The starting design was a 121-residue nanobody modelled against a WW domain-containing protein from Hymenobacter, where it lay across a largely helical surface.

Target sequence: MRKRLSPPPYSPEIATQLTAFWQGVATLELKYDTYFTSTPSRRSQWQEPQPSTLTENLVLQCTKAPVRLSLHPHLPEEIAQETRALFQQLFGA

Starting nanobody: QVQLQESGGGLVQPGGSLRLSCAASGRISSTDAVSWFRQAPGKEREFVATALLNGFLRFYADSVQGRFTVSRDNAKNTVYLQMNSLKPEDTAVYYCAIVQRDASGRKLAYWGQGTQVTVSS

The predicted pose of the binder on its target:
């Protein structure tokens, strides 16, 4: 293991963009609260559990440029498209 | 705790304009997101627009893009929804909500009581 602590730092601009991104994610979780607040234990054992938050269904790699977003493949396409649009607004060219 | 009060709703003809206000009080941070939702009778709640209080992020539902604008008043902890080129399908009760994150990253949402917008000829 080369490091215990990631060398930080985001520029102040990246930090601001990250804060805005996570607030946008929280807003999308509110928009789609019927999907994200469903109890996964009601599903049959043969189905994967529904994600409990949008946050748990994405990875934002922000320790290197460029910032990259990955989404869980089971997100509904509508939610995935809106999450990508949010990302592009904040980090896109 | 956060309290929200919407105002500015009313009756307007198609093509008209209205400006809604959402006044926030309580524990408010500049990184808080204020969102507008609407609900017509018999329909599910629909997202309309959001803005961060620091102004860094705004985004809109496709159905209102280009017609509605979110702005804020720095002095009053108030967010506005300027609604232009109104259509009958914009008829709904409009709610504002504020989304915060606690120290653990859990989201919290607070809702206003709503203001009616009616667009009819």
């Amino acid at each position: 293991m080369r490091k215990r602590l990631s060398p930080p730092p985001y520029s102040p601009e990246i930090a601001t963009q990250l804060t805005a991104f996570w607030q946008g994610v929280a807003t999308l979780e509110l928009k789609y609260d019927t999907y994200f607040t469903s109890t996964p234990s009601r599903r049959s054992q043969w189905q994967e559990p529904q994600p409990s938050t949008l946050t748990e269904n994405l990875v934002l790699q922000c320790t290197k440029a460029p910032v990259r977003l990955s989404l869980h493949p089971h997100l509904p396409e509508e939610i995935a498209q809106e999450t990508r649009a949010l990302f592009q607004q904040l980090f896109g060219a | 705790q956060v309290q929200l009060q919407e105002s500015g709703g009313g009756l307007v003809q198609p093509g008209g304009s209205l400006r809604l206000s959402c006044a926030a009080s309580g524990r408010i941070s500049s990184t808080d997101a204020v969102s507008w939702f609407r609900q017509a009778p018999g329909k599910e709640r629909e997202f309309v627009a959001t803005a961060l209080l620091n102004g860094f992020l705004r985004f809109y539902a496709d159905s209102v893009q280009g017609r509605f604008t979110v702005s804020r008043d720095n002095a009053k902890n108030t967010v506005y929804l300027q609604m232009n080129s109104l259509k009958p399908e914009d008829t709904a009760v409009y709610y504002c909500a504020i989304v915060q994150r606690d120290a653990s990253g859990r989201k919290l949402a607070y809702w206003g009581q709503g203001t009616q917008v009616t667009v009819s000829s």

Residues are numbered sequentially along each chain, without an antibody numbering scheme. In the nanobody's CDR2, Thr50 and Phe59 met target Thr27, Phe56 met Thr16, and Leu57 rested against Leu86, Gln89 and Leu90. Its framework residues Phe37, Phe47 and Trp111 covered target Leu30 and Lys31, while its Arg45 and Lys107 formed salt bridges with target Asp33 and Glu29, respectively. All structures and binding outcomes described here were computed, and none was tested experimentally.

Round 1 combined Asp32Gln, Leu52Thr and Arg58Thr, a predicted winner for binding that became the current lead. Gln32 made a hydrogen bond to target Gln23, which the shorter aspartate had only grazed, and the backbone bond to Gln23 passed from binder Thr31 to Ala33. Thr52 gave up the leucine's packing on target Ala20 and Gln23, while position 58 kept its backbone bond to target Gln89. The new polar contacts may have helped, but no substitution was isolated.

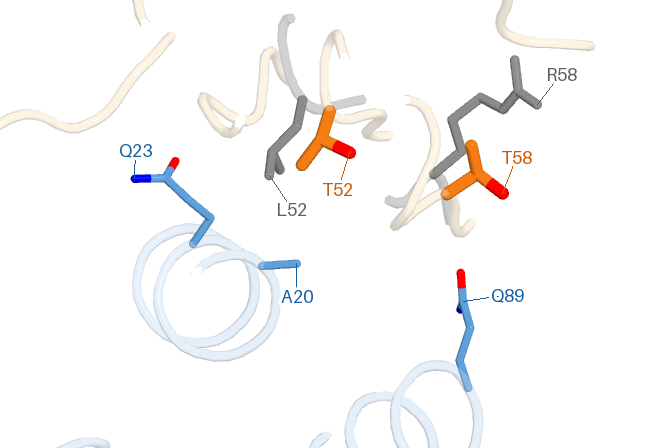
Leu52Thr and Arg58Thr near target Ala20, Gln23 and Gln89, with old side chains gray, new ones orange and target residues blue. Here and below, any dashes link polar atoms that lie close in one sampled model; the discussion ignores those that don't recur across predictions.

For Thr31Asp, Ser35Gly and Leu108Thr in round 2, the predicted change in binding was a large decrease. No reliable bound structure emerged. Thr31 had packed on target Thr19, where a charge may be unwelcome, and glycine could have loosened the strand at 35. Leu108 had lacked a stable target contact.

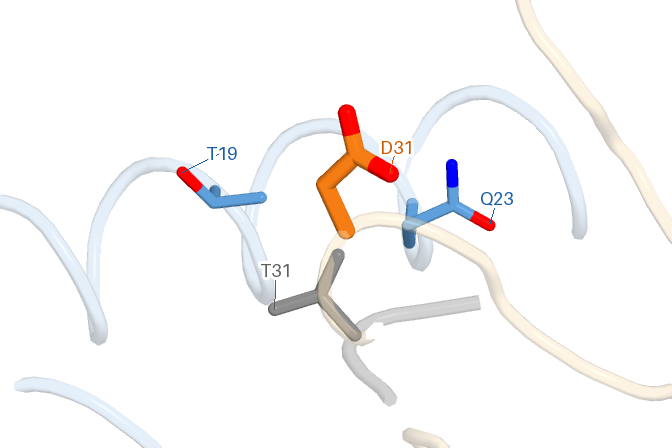
Thr31Asp near target Thr19 and Gln23, overlaid on the earlier pose.

Round 3 brought Gln32Asn, Arg106Tyr and Lys107Glu, and the verdict was much poorer predicted binding. The variant could not be placed with confidence. Lys107 had paired with target Glu29 and hydrogen-bonded to Thr55, so charge reversal plausibly turned attraction into repulsion, although the other substitutions may have contributed.

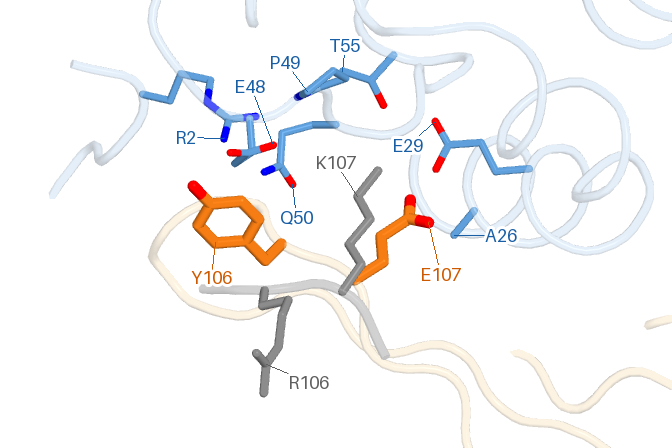
Lys107Glu and Arg106Tyr with target residues including Glu29, Gln50 and Thr55.

In round 4, the Gln32Tyr variant's predicted affinity sank far below that of the current lead. Its position on the target was uncertain. A bulky, rigid ring probably could not fit where glutamine had bonded to target Gln23.

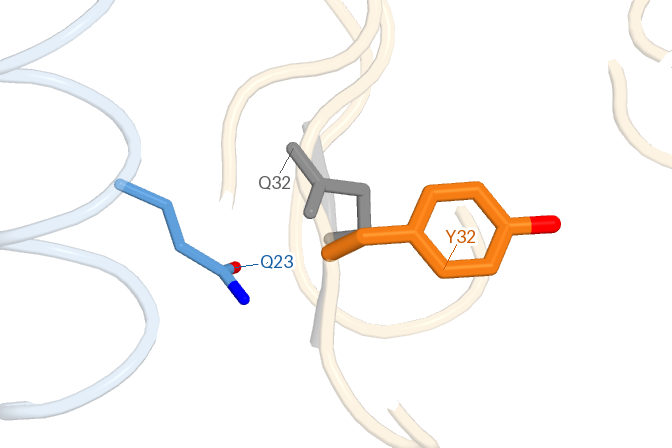
Gln32Tyr beside target Gln23.

With Arg106Phe in round 5, predicted binding moved sharply downward. The arginine had held no consistent contact, whereas the phenylalanine packed on target Pro51 and Thr53. Binder Arg101 gained bonds to target Glu29 and Thr55, but Lys107 lost its salt bridge to Glu29, and Gln32 its bond to target Gln23. The new packing appeared to come at the expense of the established arrangement.

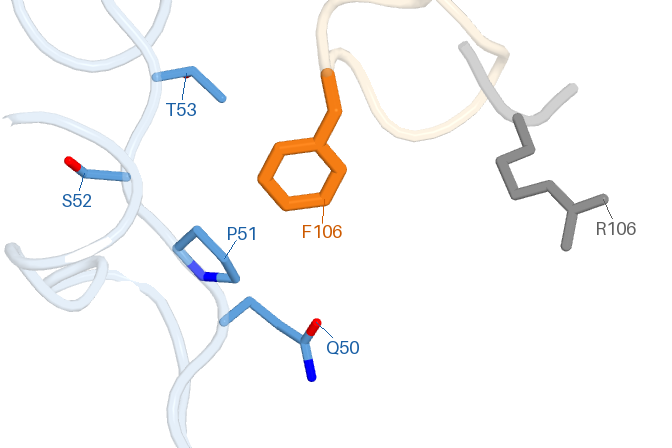
Arg106Phe near target Pro51 and Thr53, with the old binder overlaid on the new pose.

When introduced in round 6, Thr31Pro, Leu57Ser and Thr58Gly severely impaired predicted binding. No dependable complex was obtained. Serine removed most of the nonpolar side chain that had met target Leu86 and Leu90. Proline and glycine may also have disturbed the backbone at binder positions that had engaged target Thr19 and Gln89.

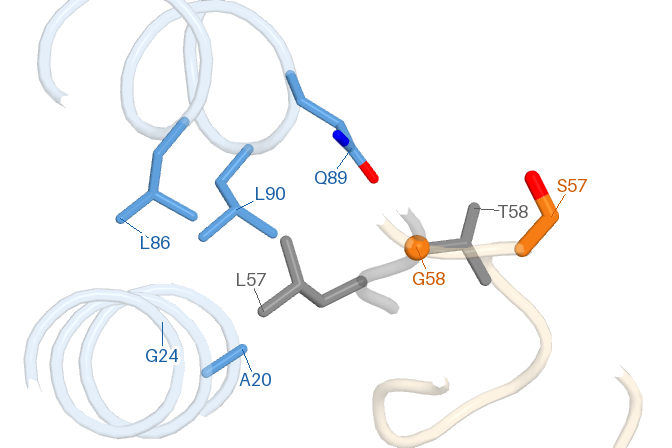
Leu57Ser and Thr58Gly near target Leu86, Gln89 and Leu90, overlaid on the earlier pose.

Thr50Ile, in round 7, was a heavy loser in predicted binding. Threonine had packed on target Thr27, but the variant found no convincing placement. Isoleucine is larger and lacks the hydroxyl, which suggested a tight site or a need for some polarity.

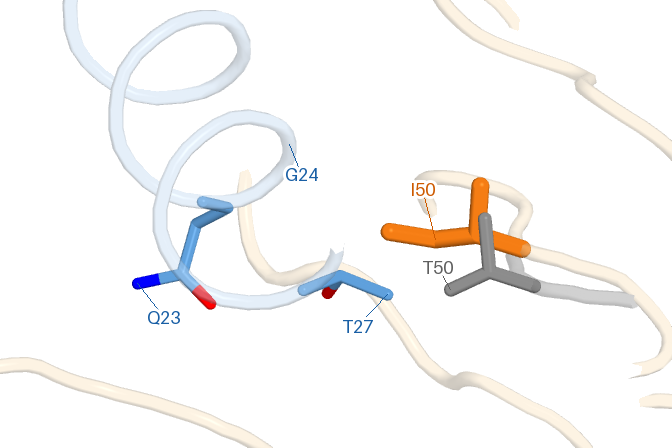
Thr50Ile near target Gln23, Gly24 and Thr27.

Round 8 joined Asn54Thr, Leu57Ile and Arg106Lys, for a steep decrease in predicted binding. The binding geometry was unresolved. Of the replaced residues, only Leu57 had made firm contacts, with target Leu86 and Leu90, so its altered shape was the natural suspect. Asn54 had merely brushed target Thr16.

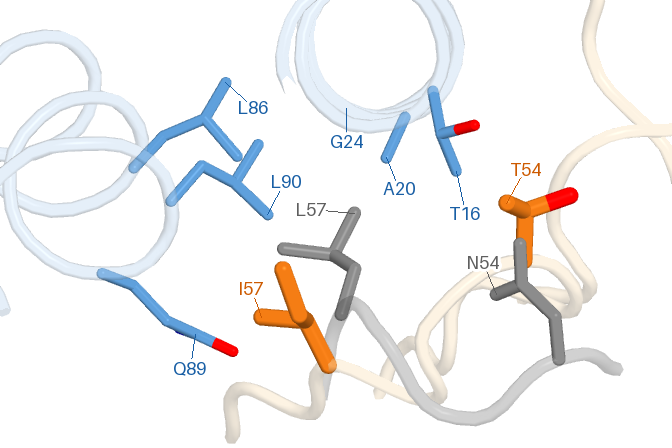
Leu57Ile and Asn54Thr near target Thr16, Leu86 and Leu90, overlaid on the earlier pose.

For Thr50Asn, Val99Phe and Arg106Ala in round 9, the upshot was far poorer predicted binding. There was no trustworthy structure to inspect. Val99 had fitted against target Ala26 and Leu30, where phenylalanine may be too large, and asparagine could have spoiled the packing of position 50 on target Thr27.

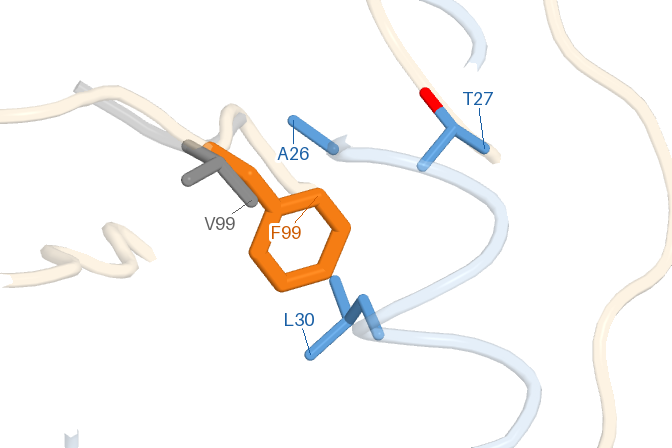
Val99Phe near target Ala26, Thr27 and Leu30, overlaid on the earlier pose.

The Leu57Lys variant of round 10 had an expected affinity far beneath the current lead's. It did not settle convincingly on the target. Target Leu86 and Leu90, which the leucine had covered, offer a charge no partner, probably making lysine costly to bury.

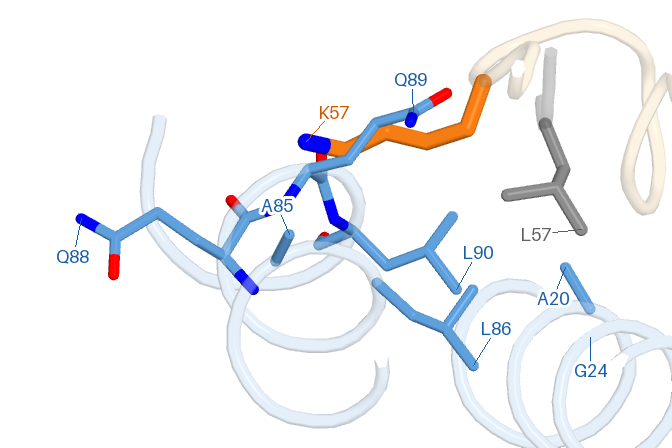
Leu57Lys near target Leu86, Gln89 and Leu90, overlaid on the earlier pose.

Thr50Ser, in round 11, sent predicted binding downward, though less steeply. Serine kept the hydroxyl but lacked the methyl group, and packing on target Thr27 dwindled to a glancing contact. That loss probably explained the decline in this background.

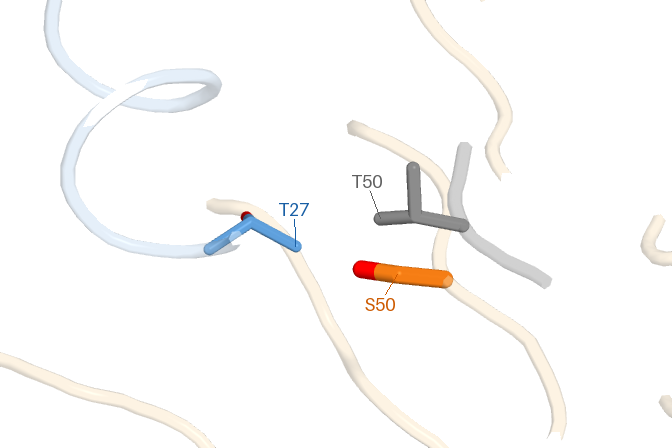
Thr50Ser beside target Thr27.

Introduced alone in round 12, Leu57Ile greatly impaired predicted binding. No credible pose remained. Isoleucine matches leucine in size and nonpolar character but branches nearer the backbone, so the site at target Leu86 and Leu90 appeared to select for shape as well. This substitution could by itself have accounted for round 8.

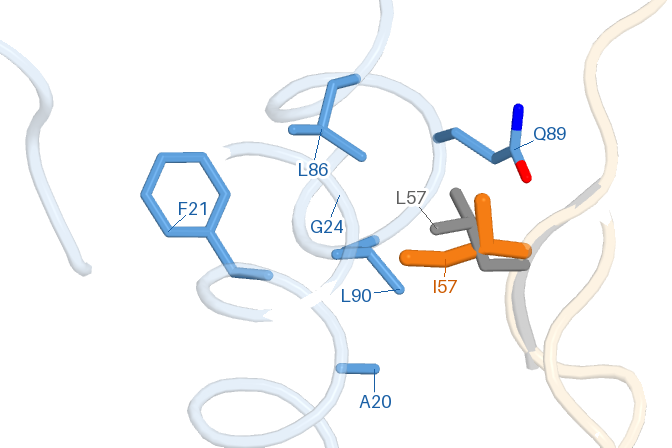
Leu57Ile near target Ala20, Leu86 and Leu90.

The round 13 set, Thr31Gln, Ser35Gln and Arg106His, was predicted to be a loser by a wide margin. The complex could not be modelled reliably. Glutamine lengthened two small side chains, which had lain against target Thr19 and just within reach of Thr27, and may have crowded the helix.

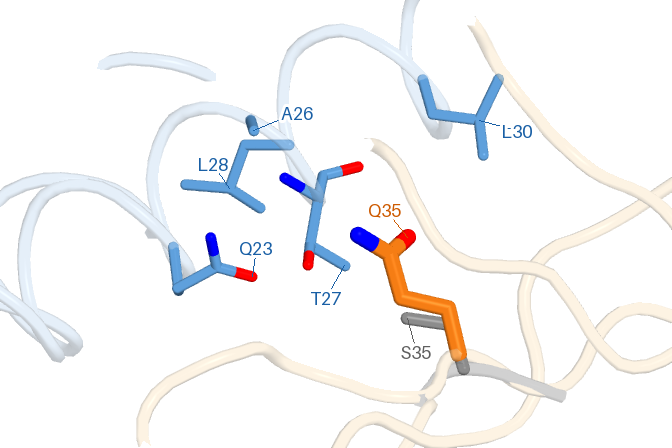
Ser35Gln near target Gln23, Thr27 and Leu30, overlaid on the earlier pose.

Phe56Pro, Leu57Asp and Val99Ala, in round 14, produced a large decrease in predicted binding. The pose was again uncertain. All three replaced nonpolar side chains that had packed on the target, at Thr16, at Leu86 and Leu90, and at Ala26 and Leu30, respectively. Aspartate facing leucines seemed especially unsuitable.

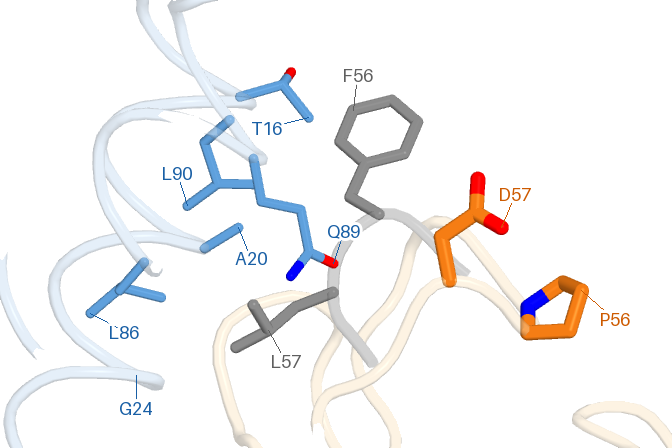
Leu57Asp and Phe56Pro near target Thr16, Leu86 and Leu90, overlaid on the earlier pose.

For Arg101Asn in round 15, the verdict was improved predicted binding, and the variant became the current lead. The substitution shortened a CDR3 side chain and removed its charge. Neither residue touched the target consistently, so the contacts did not explain the gain.

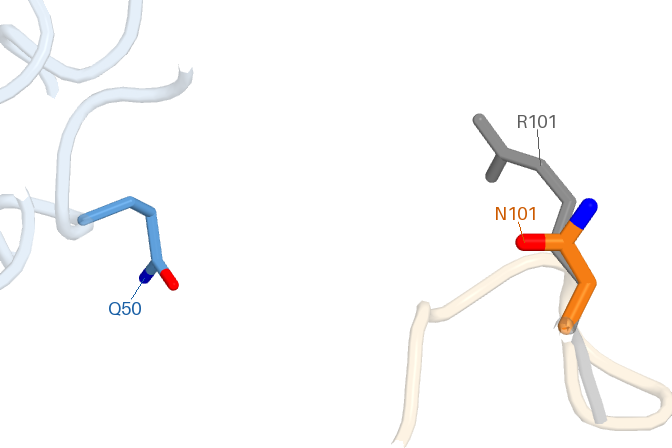
Arg101Asn with target Gln50.

In round 16, Ser35Lys dropped the predicted affinity far below that of the current lead. No well-defined complex resulted. Serine had only skimmed target Thr27, but the gap was probably too confined for a long, charged side chain.

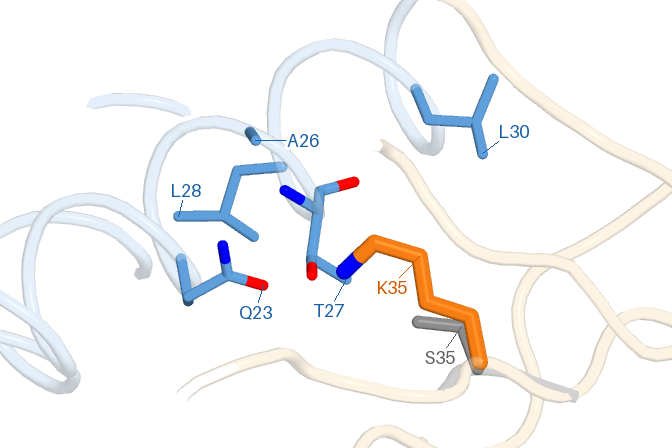
Ser35Lys near target Gln23, Thr27 and Leu30, overlaid on the earlier pose.

With Gln32Asp, Ala33Pro and Leu108Arg in round 17, the predicted direction was steeply downward. The variant lacked a reliable placement. Gln32 and the backbone of Ala33 had both bonded to target Gln23. Aspartate shortens the reach at 32, and proline has no backbone NH and restricts the loop, so both bonds may have been lost.

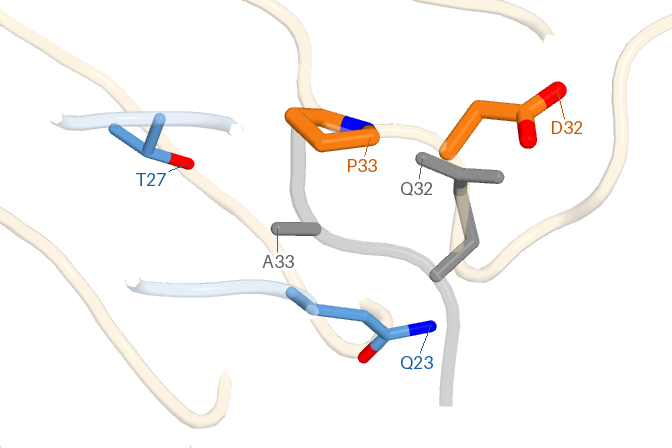
Ala33Pro and Gln32Asp near target Gln23 and Thr27.

When introduced together in round 18, Gln32Asp, Thr50Ser and Phe56Val improved predicted binding, and the variant became the current lead. Asp32 and Ser50 retained only faint contact with target Gln23 and Thr27. Phe56 had packed on target Thr16, Gln17 and Leu90, whereas Val56 met Thr16 and Ala20, and binder Leu57 now reached Ala20 too. The smaller valine may have let CDR2 sit closer, although it was never tested alone. Evidently the Gln32 hydrogen bond was dispensable, and serine at 50 was acceptable in this context.

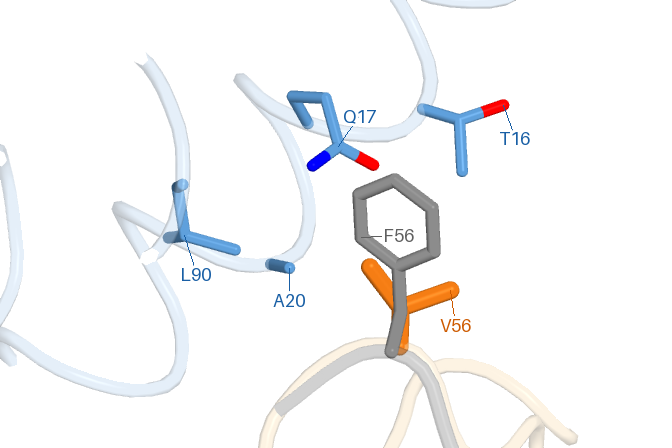
Phe56Val near target Thr16, Gln17, Ala20 and Leu90.

Ser50Thr, Val56Phe and Thr58Glu, in round 19, made a heavy loser in predicted binding. Thr50 regained its packing on target Thr27, but Phe56 kept only Thr16 and lost Ala20. Glu58 preserved the backbone bond to target Gln89. The lost Ala20 contact or the added charge may have mattered, but the contacts did little to explain so large a fall.

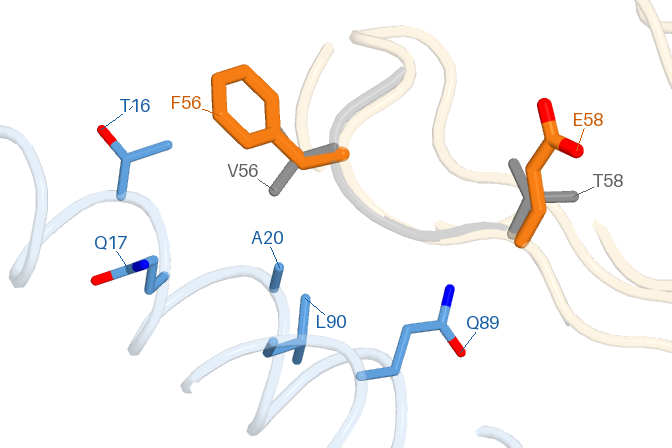
Val56Phe and Thr58Glu near target Thr16, Ala20 and Gln89.

The best design overall was that of round 18, with a confidently modelled interface and far better predicted binding than the start. It carried Thr50Ser, Leu52Thr, Phe56Val, Arg58Thr and Arg101Asn, position 32 having returned to aspartate.

Final nanobody: QVQLQESGGGLVQPGGSLRLSCAASGRISSTDAVSWFRQAPGKEREFVASATLNGVLTFYADSVQGRFTVSRDNAKNTVYLQMNSLKPEDTAVYYCAIVQNDASGRKLAYWGQGTQVTVSS

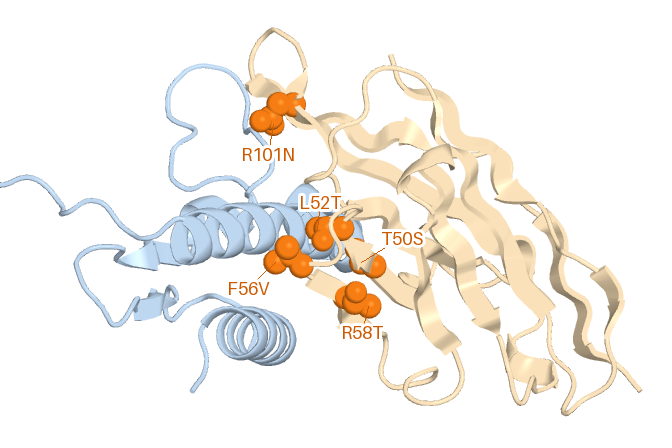
The final complex, with the target pale blue, the binder pale orange and side chains that differ from the start as orange spheres.

The predictions favored close nonpolar cover of the target's helices. The clearest preference was for leucine at binder position 57, against target Ala20, Leu86 and Leu90, where even isoleucine fared badly. Binder Val56 met target Thr16 and Ala20, and binder Val99 met Ala26 and Leu30. The binder's aromatic residues at 37, 47, 59 and 111, never varied, covered target Thr27, Leu28, Leu30 and Lys31. Polar contacts completed the interface: backbone bonds from binder Ala33 and Thr58 to target Gln23 and Gln89, and salt bridges from binder Arg45 and Lys107 to target Asp33 and Glu29.

The predictions also favored small side chains at binder positions 31, 35 and 50, with the choice of serine or threonine at 50 depending on context, and asparagine over arginine at 101. They weighed against charge at 57, lysine at 35, isoleucine at 50 and aromatic rings at 32 or 106. Proline in the contacting loops and charge reversal at 107 also looked best avoided, though both were tried only alongside other substitutions.